The target is a helix-turn-helix transcriptional regulator from Acidobacteriota, a member of a broad family of DNA-binding proteins, and the sequence modelled here may be one domain of it. The binder is a nanobody, a single antibody domain that contacts its target mainly through three loops, CDR1 to CDR3. Every structure described here, and every gain, loss or tie, is a computed estimate and not a laboratory measurement. Residues are numbered sequentially along each chain as shown, not by an antibody scheme.

Target sequence: MGKLTDKEAAQIAKALGDPNRLAIYAQIARGEELYCGEICERHSISAATISHHLKVLTDLGLVTSRKEGLNVYYRSQPEKIAAYRKYLTELGGK
Starting design: QVQLVESGGGSVQAGGSLRLSCAASGSNSSRYFMAWFRQAPGKGREGVAVINLEPLYADAVKGRFTISQDNAKNTLYLQMNSLKPEDTAMYYCAAVKPSRAGENSGSEGDWDYWGQGTQVTVSS

In silico complex, binder last:
């Protein structure tokens, strides 16, 4: 995982700044791999809104999906969040 | 408590196209996961395409069928292109609340609501 640009870091910060999207990300990051029903069960917002949040997270590489026939599973990408932690740490060391 | 009504079935020659529709009505019908299943004579119902958090397709129809949804009209669609005789079946619309969705979206047992079906016949 490479070094994040200021733009990439800002995009991640903006994505995780939405409380519902952060809660979805945290659920996925704490689980090993979640199917769509598990995600929708935990949150009261609509499936369409959850789908939008997941698209934002996948477009930024924070989450990936795995398709198996008619099923989809979600997992977090630890490399991307690690790069974001490193970005923040370096801000504090300057 | 959703009612599902399929339409758009018919007879076509191999290589042809059809567009199926599934009208959903009832309380909170727009909040359901939706799917298309099919059943050929002498066979069980099999999943064809689902819209959960993203569209998914059975291997047999990938690249030929497209599932879509018009929330303003509470209507699910299945665009079927490059039809083959093996696609001949009764096609069913199905729905389930997202919180009740199981791990096996291709299993008919994981879906709570069903339409009466629309026949698709593809001749060689």
């Amino acid at each position: 995982m490479g070094k994040l640009t200021d733009k990439e870091a800002a995009q991640i910060a903006k994505a995780l700044g939405d409380p519902n999207r952060l809660a979805i990300y945290a659920q996925i990051a704490r689980g090993e791999e979640l199917y769509c029903g598990e995600i929708c069960e935990r949150h009261s917002i609509s499936a369409a809104t959850i789908s939008h949040h997941l698209k934002v997270l996948t477009d930024l590489g924070l989450v990936t999906s795995r398709k198996e026939g008619l099923n989809v599973y979600y997992r977090s990408q630890p490399e991307k969040i690690a790069a974001y932690r490193k970005y923040l740490t370096e801000l504090g060391g300057k | 408590q959703v009612q599902l009504v399929e339409s758009g079935g018919g007879s076509v020659q191999a290589g042809g196209s059809l567009r199926l529709s599934c009208a959903a009505s009832g309380s909170n019908s727009s909040r359901y996961f939706m799917a298309w299943f099919r059943q050929a004579p002498g066979k069980g119902r099999e999943g064809v395409a689902v819209i959960n958090l993203e569209p998914l397709y059975a291997d047999a129809v990938k690249g030929r069928f497209t599932i879509s949804q018009d929330n303003a009209k509470n209507t699910l669609y299945l665009q079927m292109n490059s039809l083959k005789p093996e696609d001949t079946a009764m096609y069913y619309c199905a729905a389930v609340k997202p919180s009740r969705a199981g791990e096996n979206s291709g299993s008919e047992g994981d879906w709570d609501y069903w339409g009466q079906g629309t026949q698709v016949t593809v001749s060689s």

In the starting model, the nanobody covers a greasy patch on the target's helices and reaches across to its strands and the loop beside them. L53 in CDR2 is the central anchor, set among target residues C36, C40, A47, I50, S51, L54 and Y74, with a backbone hydrogen bond to S51. F33 in CDR1 and P98 in CDR3 rest on the same helical patch, and N52 touches C36. Further along CDR2, E54 forms a salt bridge with target K67 and a hydrogen bond to Y74, while L56 lies against K67, L70, N71 and V72. V50 also meets L70. In CDR3, S99 contacts E41, E103 lies against Y35, and both E103 and S105 make backbone hydrogen bonds to N71. This design is the first baseline.

The first variant is A58G+S105R. Status: predicted affinity is greatly diminished versus the baseline, which stays in place. In the baseline, A58 in CDR2 only grazes target L70, whereas S105 in CDR3 lies against L70 and bonds to N71 through its backbone. The model finds no reliable placement for the variant, so its new contacts cannot be read. A long, charged arginine probably suits the surroundings of greasy L70 poorly, but the two substitutions are not separated.

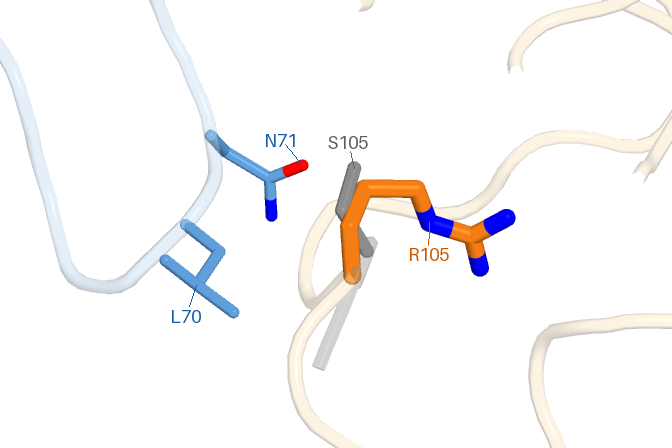
Close-up of S105R near target residues L70 and N71, with the old side chain in gray, the new one in orange and the target's residues in blue. In every panel, a dashed line is a polar contact in that particular model; the text follows the consensus of the predictions, so the two can differ.

The next variant is G102F. On a quick pass, it seems to hurt predicted binding, and the baseline is kept. G102 sits in CDR3, where it makes only a slight contact with target Y35. With phenylalanine there, the predicted pose is no longer trustworthy. A likely reason is bulk: glycine has no side chain, and the loop may have little room for a large ring.

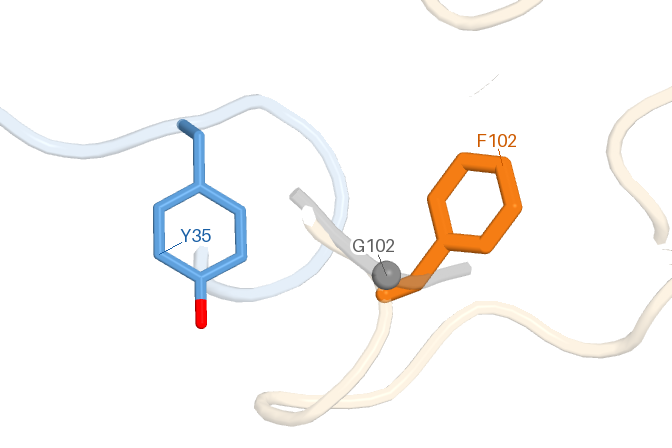
Close-up of G102F beside target residue Y35.

F33L+G102Y follows. Per the model, the pair probably lowers affinity for the target by a wide margin, so the baseline is unchanged. F33 in CDR1 covers target C36, C40 and A47 with its aromatic ring, while G102 is at the edge of Y35. The model cannot settle the variant's interface. Leucine offers less surface than phenylalanine to the helical patch, and tyrosine adds bulk at 102; either could contribute, and this variant cannot say which matters more.

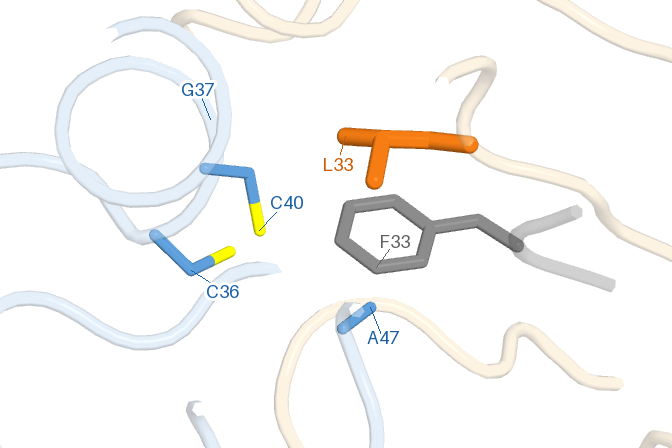
Close-up of F33L near target residues C36, G37, C40 and A47.

The variant P98G+E103L changes two CDR3 positions. Its status is diminished predicted affinity versus the baseline, which is retained. P98 lies on target C40 and A47, and E103 contacts Y35 while its backbone bonds to N71. No dependable pose emerges to show what replaces these contacts. Glycine removes the greasy surface of proline, and leucine removes the charge of glutamate, so both are plausible, unseparated causes.

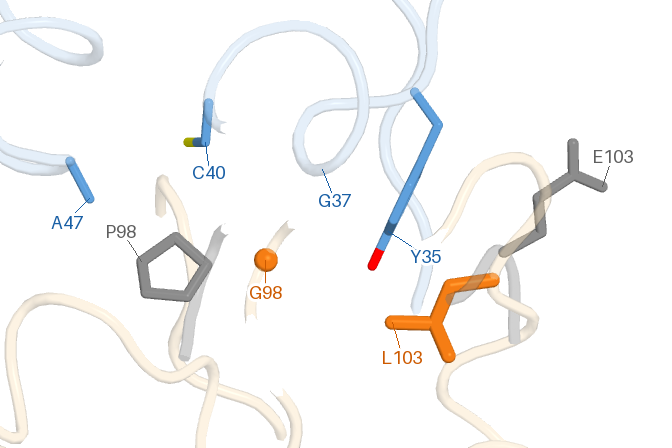
Close-up of P98G and E103L near target residues Y35, G37, C40 and A47.

F33Y is a single substitution in CDR1. A quick pass suggests that it hurts predicted binding badly, and the baseline does not move. Phenylalanine at this position rests on target C36, C40 and A47; tyrosine keeps the ring but adds a hydroxyl group, and the model loses confidence in the arrangement. The polar group is probably unwelcome against this largely greasy patch.

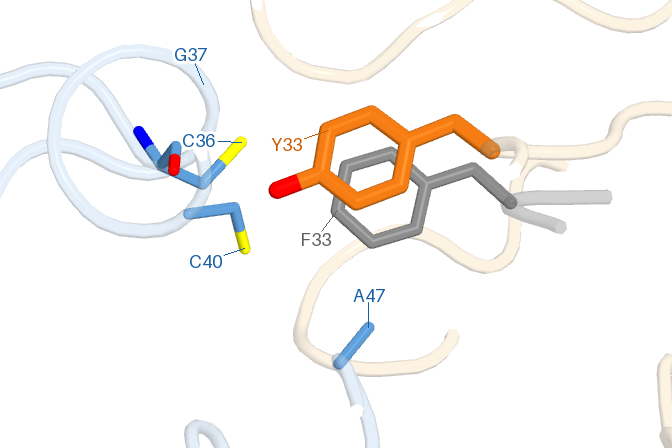
Close-up of F33Y near target residues C36, G37, C40 and A47.

V50N+N104G joins a CDR2 substitution to one in CDR3. Per the model, it probably lowers affinity for the target, and the baseline remains. V50 makes a greasy contact with target L70, while N104 has only a marginal contact with N71. The variant's pose is too uncertain to show new contacts. Replacing valine with polar asparagine beside L70 is a likely cost, though N104G may share the blame.

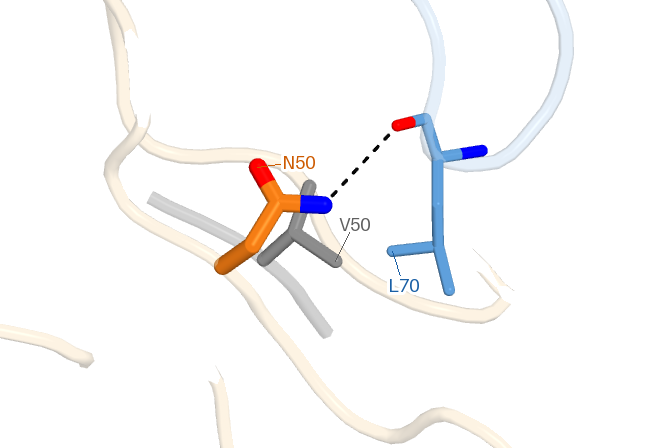
Close-up of V50N near target residue L70.

A58V is tested alone in CDR2. Its status is predicted affinity retained from the baseline, about level, so it is not carried forward. Valine fills out the slight contact that alanine has with target L70. Elsewhere, the backbone of A101 gains a hydrogen bond to Y35, and the S105 side chain gains one to the backbone of L70. These additions look favorable, yet the prediction does not improve, and the contacts do not explain why.

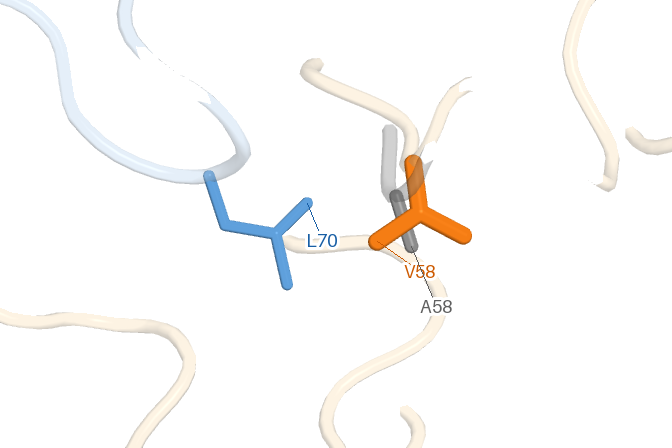
Close-up of A58V near target residue L70.

E54H+L56V alters two neighboring CDR2 contacts. It seems, on a quick pass, to hurt predicted binding severely, and the baseline stays. E54 pairs its negative charge with target K67, bonds to Y74 and touches V72; L56 covers K67, L70, N71 and V72. The model gives no firm pose for the replacements. Histidine lacks glutamate's negative charge, and valine is smaller than leucine, so either change could weaken this region.

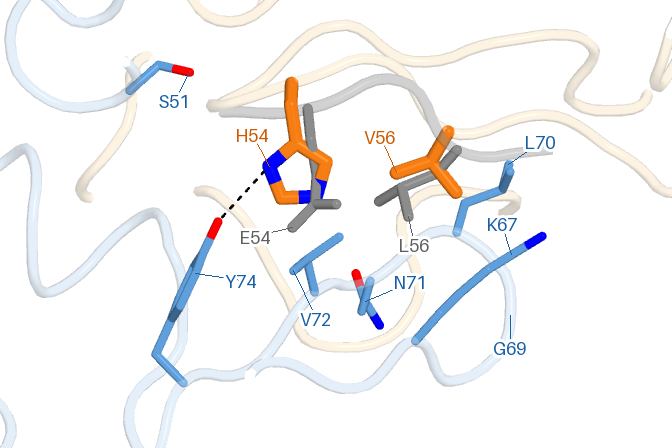
Close-up of E54H and L56V near target residues S51, K67, G69, L70, N71, V72 and Y74.

L56F tests the second of those positions alone. Per the model, it probably lowers affinity for the target sharply, and the baseline is kept. Leucine's contacts with target K67, L70, N71 and V72 give way to an arrangement the model cannot define with confidence. Phenylalanine is greasy too, so the likelier problem is the size or shape of its ring.

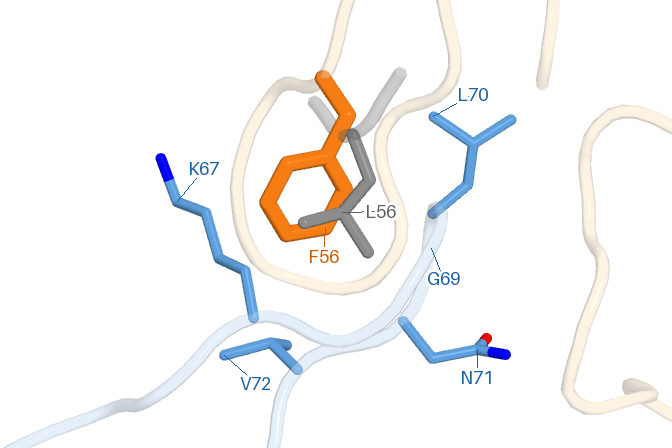
Close-up of L56F near target residues K67, G69, L70, N71 and V72.

V96I+S105Q makes two changes in CDR3. Its status is improved predicted affinity over the baseline, and it becomes the new baseline. Residue 96 has no steady target contact before or after. Q105 keeps the backbone hydrogen bond to target N71 but gives up S105's contact with L70. E103 now reaches Y73, touching it and forming a hydrogen bond, while F33 loses A47. The added polar contact at Y73 may help, but the gain belongs to the pair.

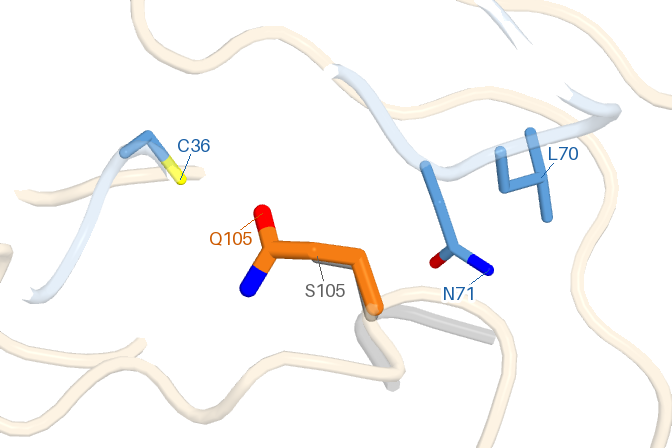
Close-up of S105Q near target residues C36, L70 and N71.

N52S+R100E is built on that baseline. A quick pass suggests that it helps predicted binding, and both substitutions are carried forward. N52 in CDR2 rests on target C36; the smaller S52 only skims C36 and V72. Residue 100 in CDR3 has no steady contact in either form. The Q105 side chain gains a hydrogen bond to the backbone of L70, which may contribute, but the contacts do not show which substitution is responsible.

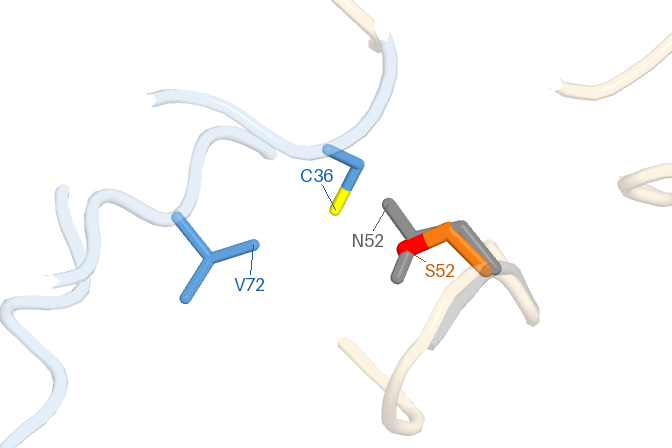
Close-up of N52S near target residues C36 and V72.

L56W returns to CDR2. Per the model, it probably lowers affinity for the target by a large margin, leaving the baseline as it is. L56 still lies against target K67, L70, N71 and V72, and the tryptophan version has no well-defined pose. As with phenylalanine, a large aromatic ring is probably a poor fit for the space leucine fills.

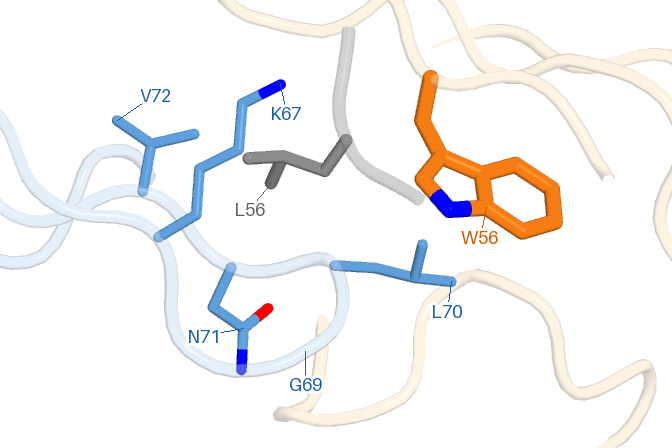
Close-up of L56W near target residues K67, G69, L70, N71 and V72.

L53M+P55Y changes the central anchor and a nearby CDR2 residue. Its status is predicted affinity retained from the baseline, so neither substitution is adopted. M53 keeps most of leucine's greasy contacts but loses target C40 and the backbone hydrogen bond to S51. Y55, like P55, has only a fringe contact with K67, while E54 now also lies against K67. Methionine is similar to leucine in size and greasiness, which probably explains why the anchor largely holds.

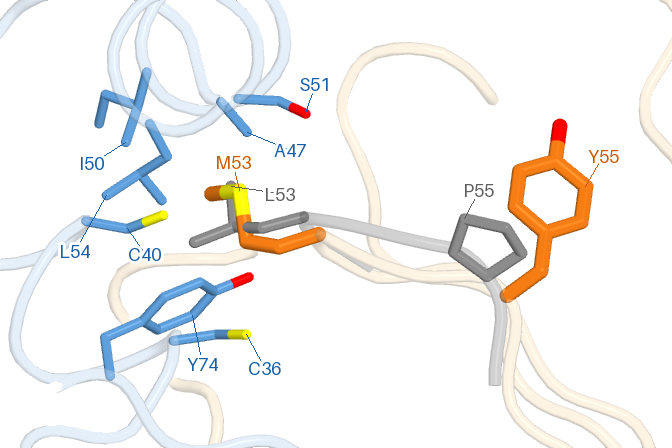
Close-up of L53M and P55Y near target residues C36, C40, A47, I50, S51, L54 and Y74.

L53I+E103L revisits the anchor with a different partner. On a quick pass, it seems to hurt predicted binding strongly, and the baseline stands. L53 has its full set of helical contacts plus Y74, and E103 touches target Y35 and Y73 with a hydrogen bond to Y73. The variant's pose is unreliable. Isoleucine is as greasy as leucine but branches differently, and L103 cannot replace glutamate's polar contact; the two effects remain entangled.

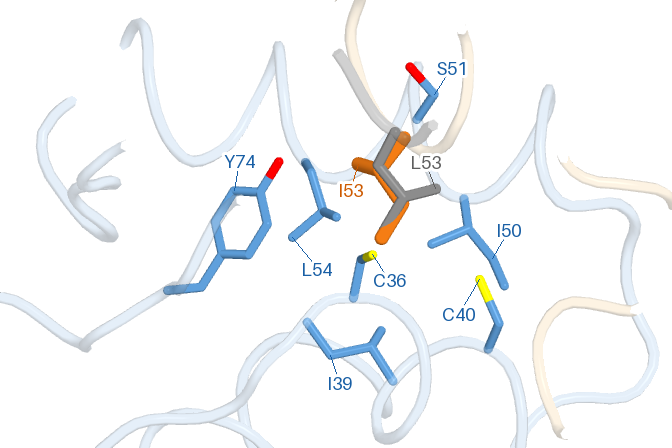
Close-up of L53I near target residues C36, I39, C40, I50, S51, L54 and Y74.

L53R+G106I puts a charged residue at the anchor and a bulky one in CDR3. Per the model, it probably lowers affinity for the target greatly, and the baseline is unchanged. L53 sits in the greasy helical patch, while G106 barely meets target L70 and N71. No credible pose is found for the variant. Arginine's charge is a likely mismatch for the patch, although the added bulk at 106 could also matter.

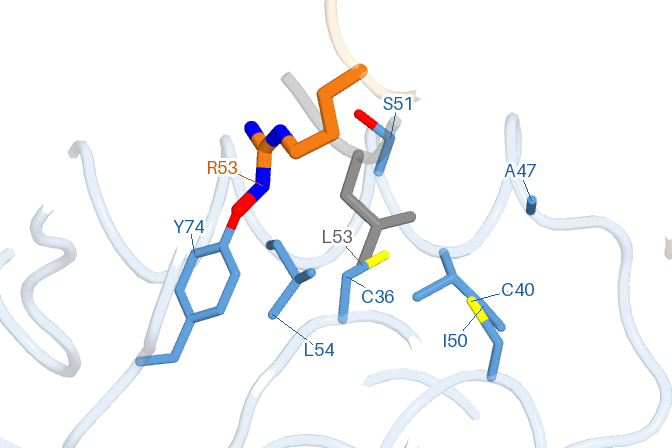
Close-up of L53R near target residues C36, C40, A47, I50, S51, L54 and Y74.

L56P+S99A pairs a CDR2 substitution with one in CDR3. Its status is greatly diminished predicted affinity versus the baseline, which is retained. L56 has its broad contact with target K67, L70, N71 and V72, and S99 touches E41. The model does not place the variant with confidence. Proline is smaller and more rigid than leucine, a plausible cause, but the loss of serine's hydroxyl group is not ruled out.

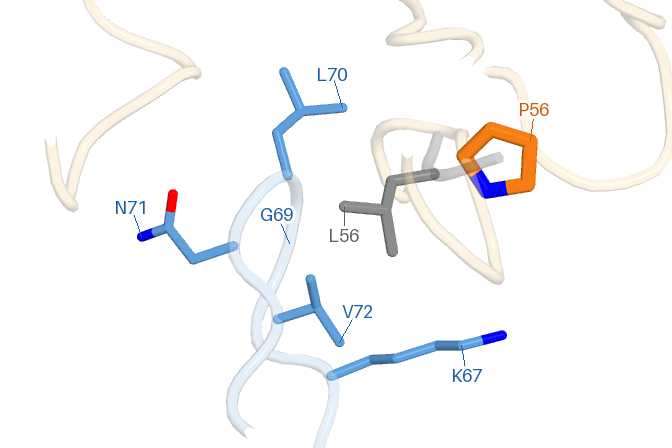
Close-up of L56P laid onto the earlier design's pose, near target residues K67, G69, L70, N71 and V72.

P55I is a single CDR2 substitution. A quick pass suggests that it helps predicted binding, and it becomes the new baseline. Both proline and isoleucine make only a faint contact with target K67. The visible changes are next door: E54 gains a hydrogen bond to S65 and contact with Y74 while losing V72, and L56 loses N71. Isoleucine may let the loop settle so that E54 is better placed, but that is an inference from neighboring contacts.

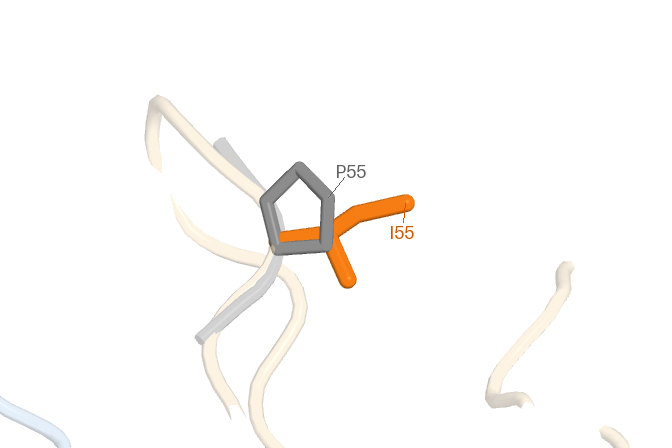
Close-up of P55I, with no target residue close enough to be drawn.

The best design overall is therefore this last baseline, which carries N52S, P55I, V96I, R100E and S105Q and is predicted to bind far better than the starting design.

Final design: QVQLVESGGGSVQAGGSLRLSCAASGSNSSRYFMAWFRQAPGKGREGVAVISLEILYADAVKGRFTISQDNAKNTLYLQMNSLKPEDTAMYYCAAIKPSEAGENQGSEGDWDYWGQGTQVTVSS

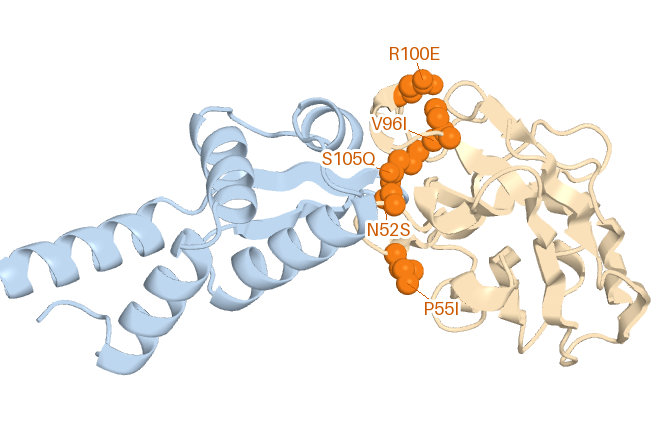
The whole final complex, with the target in pale blue, the binder in pale orange and the side chains that differ from the start shown as orange spheres.

Taken together, the predictions favor a binder that pairs a greasy core with a polar rim. At the core, position 53 calls for a flexible, greasy side chain: leucine is kept, methionine is tolerated alongside P55Y, and the variants with isoleucine or arginine fare badly, though each carries a second change. Position 33 favors plain phenylalanine; tyrosine alone is strongly disfavored, and leucine does no better in a pair. Position 56 favors leucine itself, since phenylalanine and tryptophan each fail alone and valine and proline fail in combinations. Greasy residues at 50 and 98 also appear useful, with less certainty because their replacements are tested only in pairs.

Around that core, the predictions favor a negative charge at 54, facing target K67, and glutamate at 103, near Y35 and Y73, although neither position is tested alone. At 105, an uncharged polar side chain looks preferable to arginine, again judging from pairs. Position 55 accepts isoleucine with a predicted gain, despite its faint direct contact, and position 58 tolerates valine without one. The main things to avoid are polar or charged groups against the helical patch, large rings at 56, and bulk at glycine 102, where phenylalanine alone is unfavorable.